Changing a nanobody against a carrier domain-containing protein

The target is a carrier domain-containing protein from Gammaproteobacteria: MDTSVNAFDELCEWLRVKVKWPEKIPIELNLIEHKVVNSLIFVEFLLMLEEAIGQEIEVDESLQLKVSSLRAVKDNFFT

The starting nanobody, numbered sequentially rather than by an antibody scheme, is: QVQLQESGGGLVQPGGSLRLSCAASGSTYFPLFLGWYRQAPGKQREQVATIGLGFDTDYADSVKGRFTISRDNAKNTVYLQMNSLKPEDTAVYYCNAIQLIRVGTVLDSWGQGTQVTVSS

Modelled complex:
Amino acid sequence: MDTSVNAFDELCEWLRVKVKWPEKIPIELNLIEHKVVNSLIFVEFLLMLEEAIGQEIEVDESLQLKVSSLRAVKDNFFT
Amino acid sequence: QVQLQESGGGLVQPGGSLRLSCAASGSTYFPLFLGWYRQAPGKQREQVATIGLGFDTDYADSVKGRFTISRDNAKNTVYLQMNSLKPEDTAVYYCNAIQLIRVGTVLDSWGQGTQVTVSS
Repeated sequence: MDTSVNAFDELCEWLRVKVKWPEKIPIELNLIEHKVVNSLIFVEFLLMLEEAIGQEIEVDESLQLKVSSLRAVKDNFFT
Repeated sequence: QVQLQESGGGLVQPGGSLRLSCAASGSTYFPLFLGWYRQAPGKQREQVATIGLGFDTDYADSVKGRFTISRDNAKNTVYLQMNSLKPEDTAVYYCNAIQLIRVGTVLDSWGQGTQVTVSS
């Protein structure tokens, strides 16, 4: 993998393809409330996120907010 | 650990309605799938309805059009609205949660059950 590639951008493209979104997923769009993901894709997304950041994600009461949108994912895991 | 508690069961005449509720109590709770299952005497437990994070639902053919599952994430509660009840719906109804406890790891939790009896 080219080390210059943005891991966040790759994760976003993976999700776009997985859910068959016609363009880039709006970064502010709520992924659960607007039904972008179902439960299976949501778990797959979390697994891909763990791979992208190289560490385990804690499942706690804050997790839903931290992954509610691609903006939230970027701000909480890719800074 | 989360504890699931069903309520709303009872005796009802054919054609009647009941609404089941299942509340979760305990610490951190991240349900991926919530569901209702039922078990009649002498039979195996069977799926009635499930609902996922994206509010995608799945119903047993025998209840489709009559039963509606819903979830209220703010109250950690899942509901089953049962309309046009038939004697064949008589069973103990169990709440089920498949909750995320770690990425890639789920825990399957069950309530104690609530009796639904449909009889004249």

All structures here, and all verdicts on whether a change strengthens, weakens or preserves binding, are computed rather than measured.

The first mutant, G52L+F55Y, alters CDR2, where G52 grazes target S39 and F55 rests against target K35. On this prediction, the pair would make binding far weaker. No reliable pose emerges. A leucine may not fit where glycine comes so close to the target, but the two changes cannot be separated.

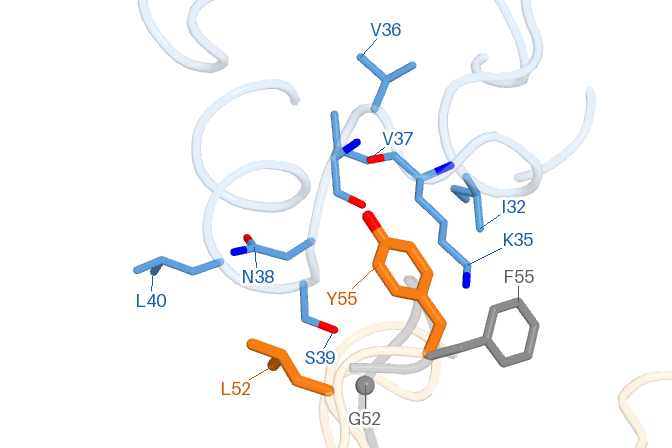
G52L+F55Y laid onto the earlier pose near target K35, N38 and S39, with old side chains gray, new ones orange and target residues blue. Throughout, dashed lines are the polar contacts of just the one model drawn; some don't hold up in repeat predictions, and the text doesn't count them.

In F33D+L100M, the binder's F33 in CDR1 starts out against target S39, and L100 in CDR3 against target V59. This form is predicted to grip the target more tightly, and it becomes the running best. D33 hydrogen-bonds to S39, while M100 reaches target L46 as well as V59. A carboxylate suits a serine hydroxyl, and flexible methionine can follow a hydrophobic surface, so either could contribute.

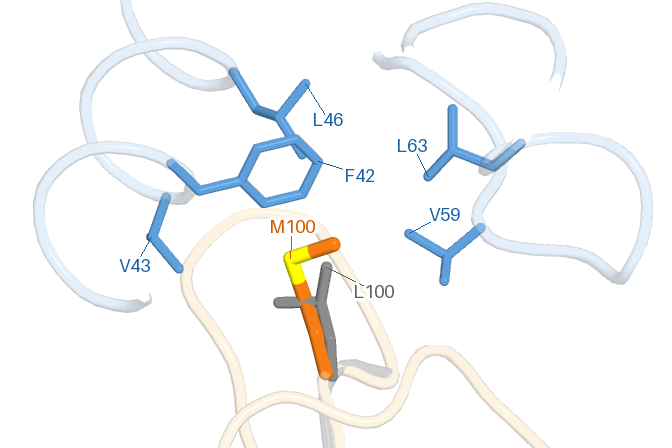
L100M among target F42, V43, L46, V59 and L63.

Next is L32Y+G54T. The binder's L32 makes a backbone hydrogen bond to target S39 and packs against V43, while G54 skims target K35, V37 and N38. Against the running best, the computed result is far worse. Y32 still touches S39 and V43, and T54 meets target I32, V37 and N38, hydrogen-bonding to the V37 backbone. Other contacts appear too, but the binder's L53 loses its packing on S39. The added bulk may unsettle a close fit.

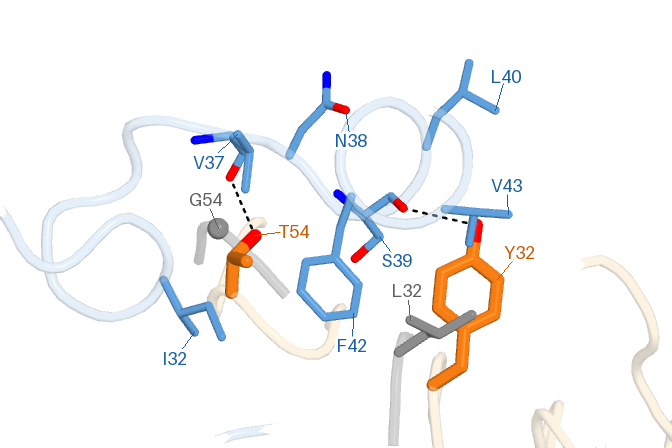
L32Y+G54T beside target I32, V37, N38, S39 and V43.

F55A+I101A trims two side chains that sit lightly in the running best, F55 by target I32 and K35, and I101 by target V59. Carrying these changes, the binder is expected to bind about as well as before. The alanines still brush K35 and V59, suggesting that neither large side chain supplies much. With no gain, neither change is kept.

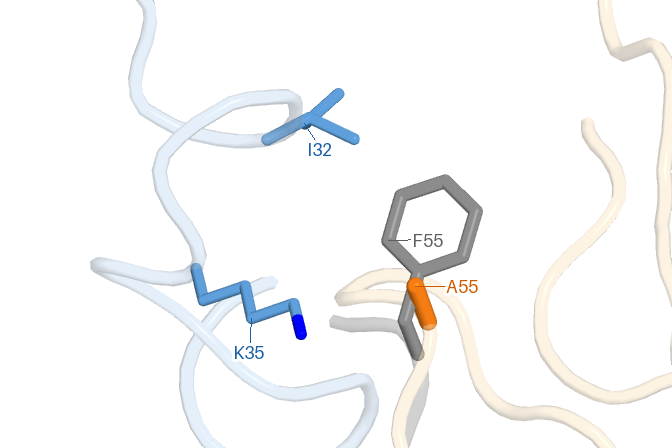
F55A near target I32 and K35.

R102S+G104K changes CDR3, where R102 forms a salt bridge with target E56 and G104 just reaches target V43. Relative to the running best, modelled binding stays about the same. S102 gives up the bridge and grazes V59, and K104 lies against target L47. Elsewhere, the binder's T28 meets target D60, and its F55 and N73 meet target E33. The bridge may be worth little, or these gains may offset its loss.

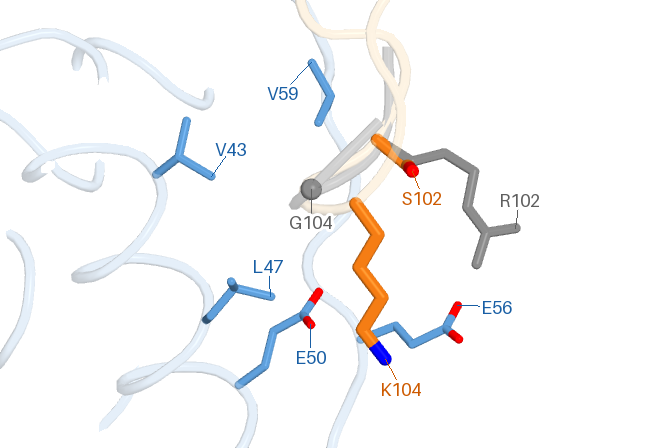
R102S+G104K with target V43, L47, E56 and V59.

F55R+G104Y replaces F55, lightly touching target I32 and K35, and G104, at the edge of target V43. In the modelled complex, this variant is predicted to bind less favorably than the running best. R55 forms a salt bridge with target E33 and Y104 packs against L47, so the contacts alone do not explain the decline. A rigid ring at 104 may be harder to accommodate than lysine, or arginine may sit poorly near target K35.

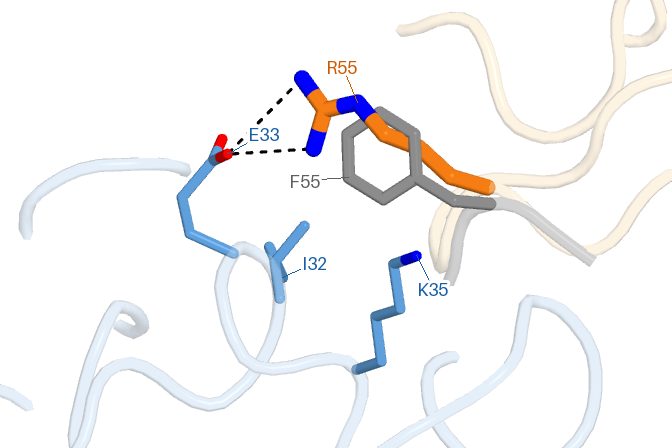
F55R near target I32, E33 and K35.

D33G+L53P changes two partners of target S39. D33 hydrogen-bonds to it, and L53 makes a backbone hydrogen bond to it while packing against target I32, S39 and F42. The prediction is that this pair would weaken binding greatly. G33 has no lasting contact, and P53 keeps only I32. Glycine lacks the carboxylate and proline lacks a backbone NH, so the loss plausibly reflects letting go of S39 and F42.

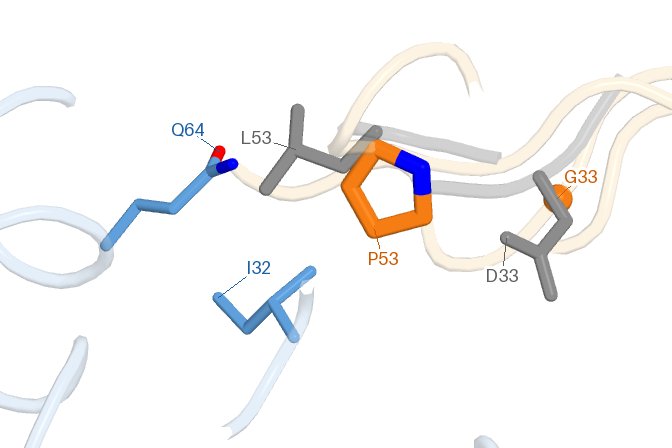
D33G+L53P with the old binder laid onto the new pose, showing target I32 and Q64.

In F30I+D56G, the binder's F30 lies against target F42, L63 and Q64, and its D56 only brushes target N38. This form is predicted to hold the target about as tightly as the running best. I30 keeps all three partners and adds V59, T28 meets target D60, and G56 makes no steady contact. The patch seems to accept an aliphatic side chain as readily as a ring.

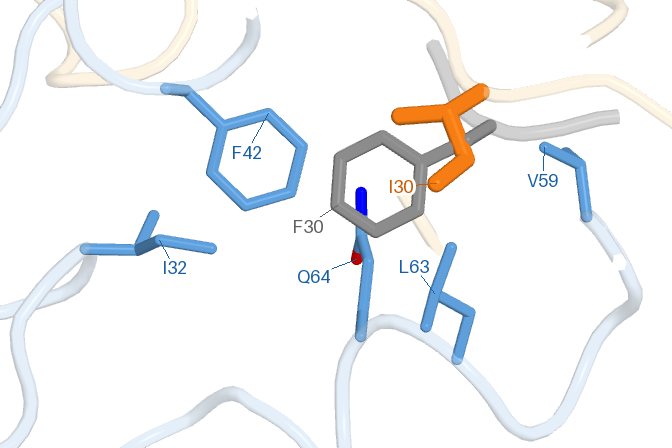
F30I among target F42, V59, L63 and Q64.

D33G+I101L takes D33, hydrogen-bonded to target S39, together with I101, which skims target V59. The computed comparison with the running best comes out worse. L101 skims V59 just as isoleucine did, but G33 no longer holds S39. Since position 101 tolerated alanine, the missing hydrogen bond is the likelier cause.

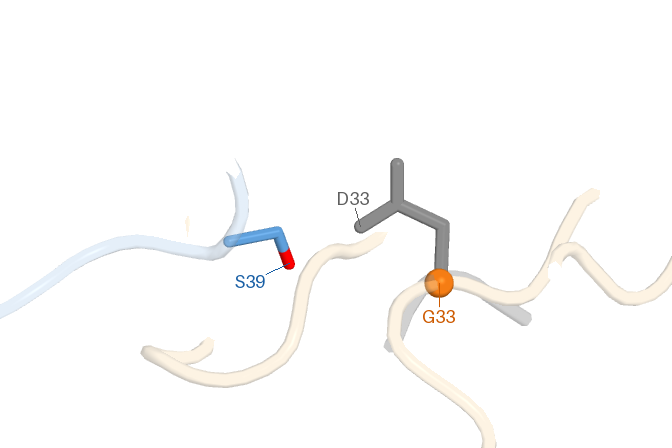
D33G beside target S39.

G54D+V103F alters G54, close to target K35, V37 and N38, and V103, seated against L46, L47 and E50 on a target helix. Carrying both, the binder is expected to be far weaker than the running best. The model finds no dependable pose. Both changes add bulk close to the target, so crowding at either site is plausible.

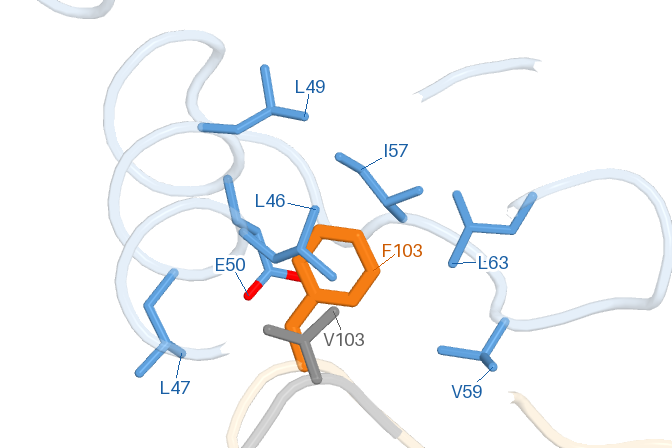
V103F with target L46, L47, E50, I57, V59 and L63.

V103W+G104Y replaces the same valine, against target L46, L47 and E50, and the neighboring glycine near target V43. Predicted binding deteriorates sharply relative to the running best. Again there is no trustworthy pose to inspect. Two adjacent rings may be more than CDR3 can fit against this helix.

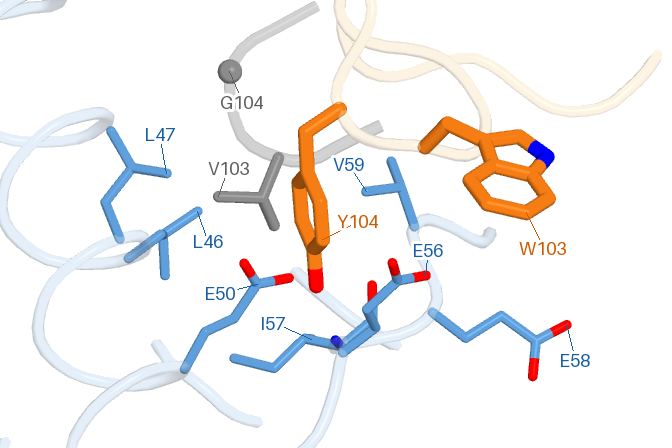
V103W+G104Y laid onto the earlier pose, near target L46, L47, E50 and V59.

Y29F+I101V involves Y29 in CDR1, which has no steady target contact, and I101, which grazes target V59. In simulations, the variant is predicted to bind about as favorably as the running best. F29 stays clear and V101 still grazes V59, as one would expect for conservative changes at the margin.

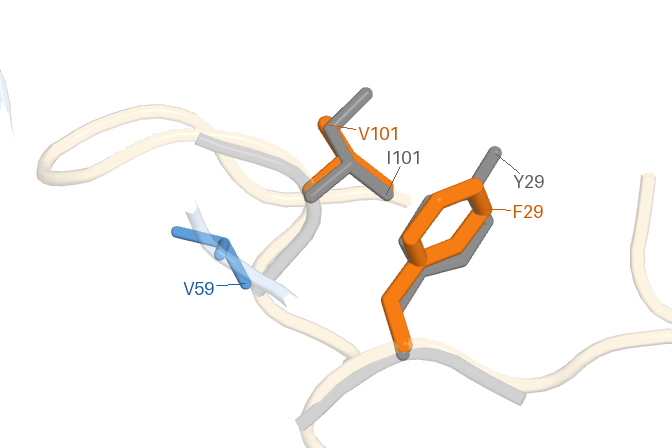
Y29F+I101V with target V59.

T28G+Q99A shrinks a residue in CDR1 and another in CDR3, neither in steady contact with the target in the running best. On this prediction, the pair would make binding stronger, and both changes are carried forward. G28 just reaches target V59, and A99 still makes no lasting contact. Elsewhere, L32 gains target F42, F55 packs against target E33, and framework N73 hydrogen-bonds to E33. Smaller residues may let the loops settle better, though neither change can be credited alone.

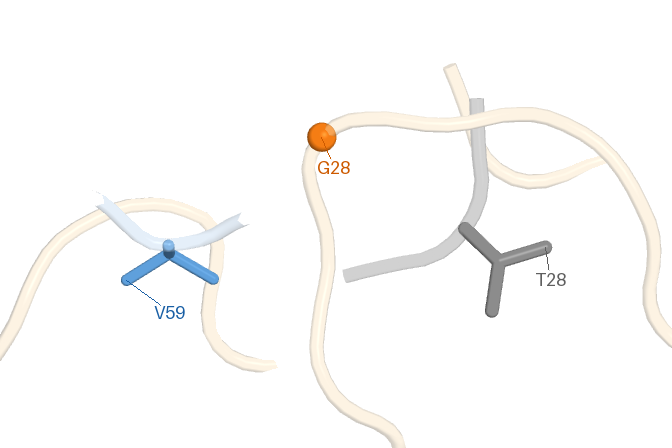
T28G near target V59, with the old binder laid onto the new pose.

For F55Y+V103N, F55 now starts against target E33 and K35, and V103 against target L46, L47 and E50. This form is predicted to grip far less tightly than the new running best. Y55 adds a hydrogen bond to E33, and N103 keeps valine's partners while hydrogen-bonding to E50 and the L46 backbone, but the binder's L32 loses F42. Burying a polar amide among leucines may cost more than those bonds repay.

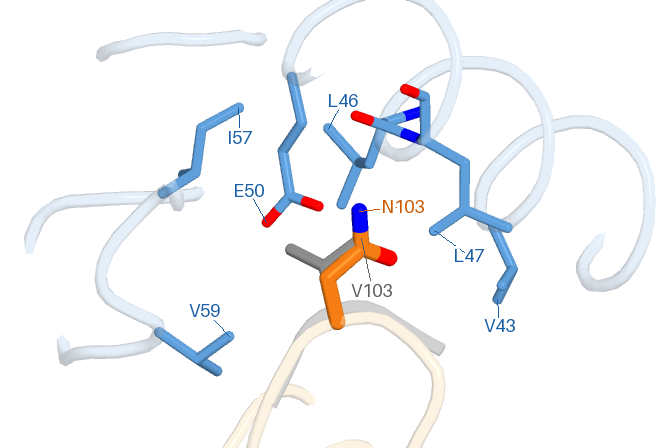
V103N against target L46, L47 and E50.

Y29F+F55G changes Y29, now brushing target V59, and F55, against target E33 and K35. Computed binding is about equivalent to that of the running best. F29 still brushes V59, G55 makes no steady contact, and the bond from N73 to E33 disappears. As the earlier alanine suggested, the ring at 55 appears dispensable.

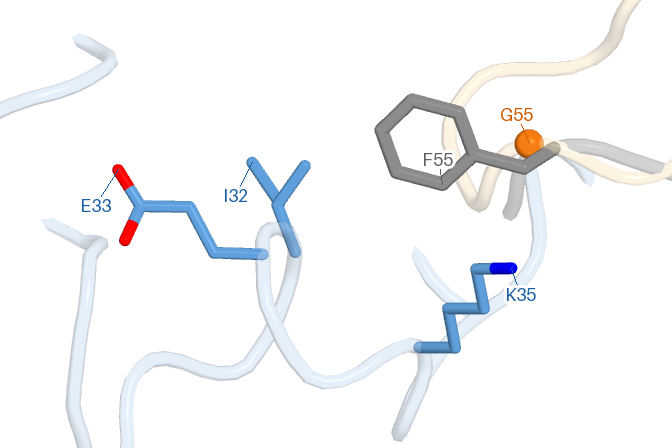
F55G near target I32, E33 and K35.

Y29F+I98V pairs Y29, at the edge of target V59, with CDR3's I98, which makes no lasting contact. With these changes, the binder is expected to be about as strong as the running best. F29 and V98 behave like the residues they replace, so the lost hydroxyl and methyl seem to matter little.

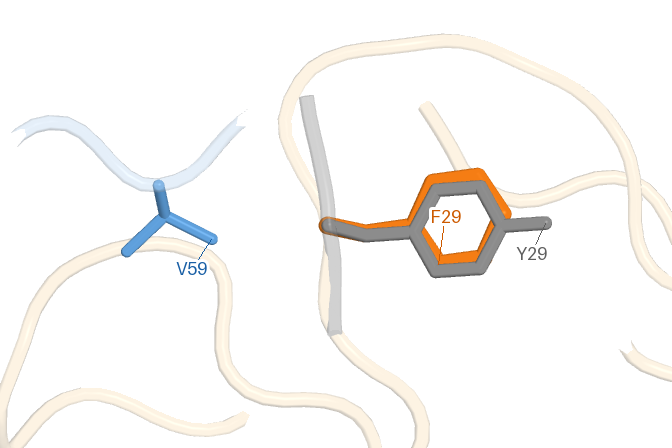
Y29F beside target V59.

In G28N+D33S, G28 lightly touches target V59 and D33 hydrogen-bonds to target S39. Relative to the running best, modelled binding deteriorates. N28 grazes V59 and D60, S33 makes no steady contact, and L32 loses target F42. Serine may be too short to replace aspartate, which fits the losses with glycine there, although restoring a side chain at 28 could also hurt.

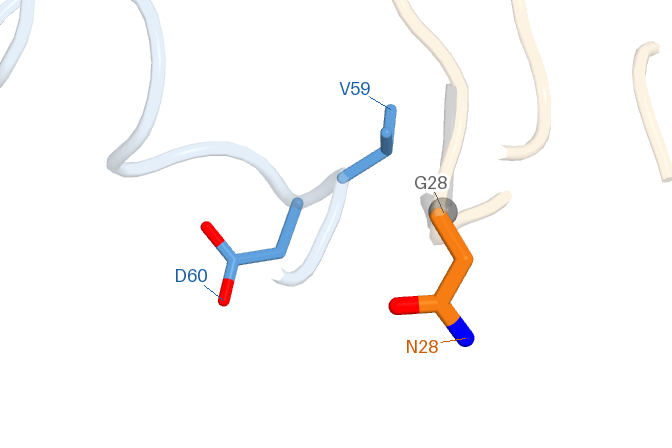
G28N near target V59 and D60.

F55Y+V103F replaces F55, against target E33 and K35, and V103, against target L46, L47 and E50. In simulations, this variant is predicted to bind far less favorably than the running best. Y55 hydrogen-bonds to E33. F103 keeps L46 and E50 but leaves L47 for I57, V59 and L63, and L32 again loses F42. The ring may shift the binder out of its seat. Every replacement of V103 accompanies a large predicted loss, but so does every F55Y, so the blame remains an inference.

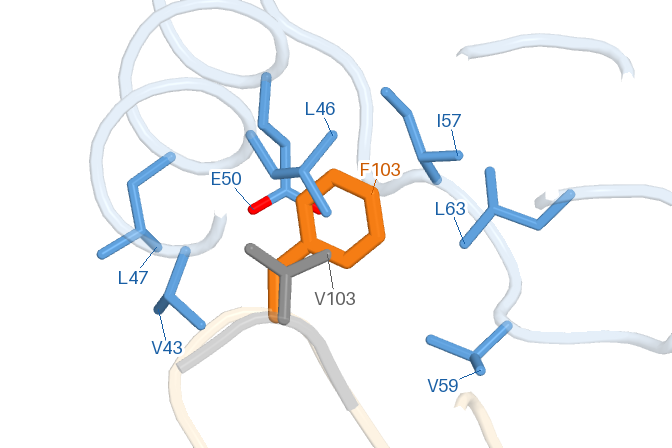
V103F among target L46, L47, E50, I57, V59 and L63.

The best design overall carries T28G+F33D+Q99A+L100M and is predicted to bind better than the start, with a moderately confident interface: QVQLQESGGGLVQPGGSLRLSCAASGSGYFPLDLGWYRQAPGKQREQVATIGLGFDTDYADSVKGRFTISRDNAKNTVYLQMNSLKPEDTAVYYCNAIAMIRVGTVLDSWGQGTQVTVSS

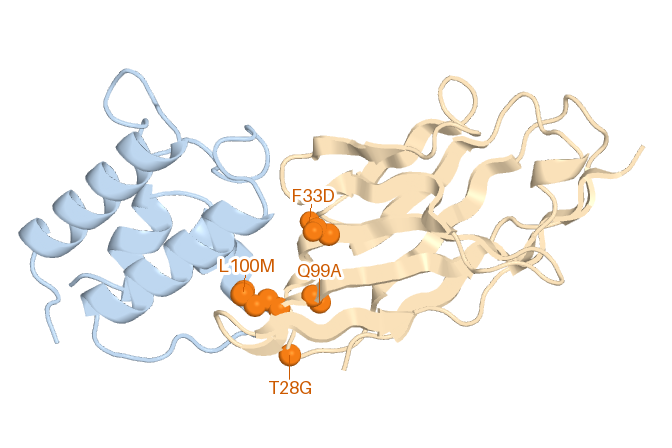
The final complex, target pale blue and binder pale orange, with side chains that differ from the start as orange spheres.

For this target, the predictions favor hydrogen bonds to S39 surrounded by closely fitted hydrophobic packing. On the binder, that means aspartate at 33, and leucines at 32 and 53 that bond to S39 through the backbone and cover target F42, V43 and I32. Position 30 takes phenylalanine or isoleucine against target F42, L63 and Q64. Methionine at 100 lies on target L46, and a compact, nonpolar valine at 103 fits L46, L47 and E50. Small residues at 28 and 99 are favored as a pair, while 29, 55 and 101 tolerate some variation.

Although every change was tested with a partner, the predictions argue against side chains at 52 and 54, tyrosine at 32, 55 or 104, proline at 53, shortening D33, and rings or an amide at 103. Extra salt bridges and hydrogen bonds are not enough by themselves to improve predicted binding.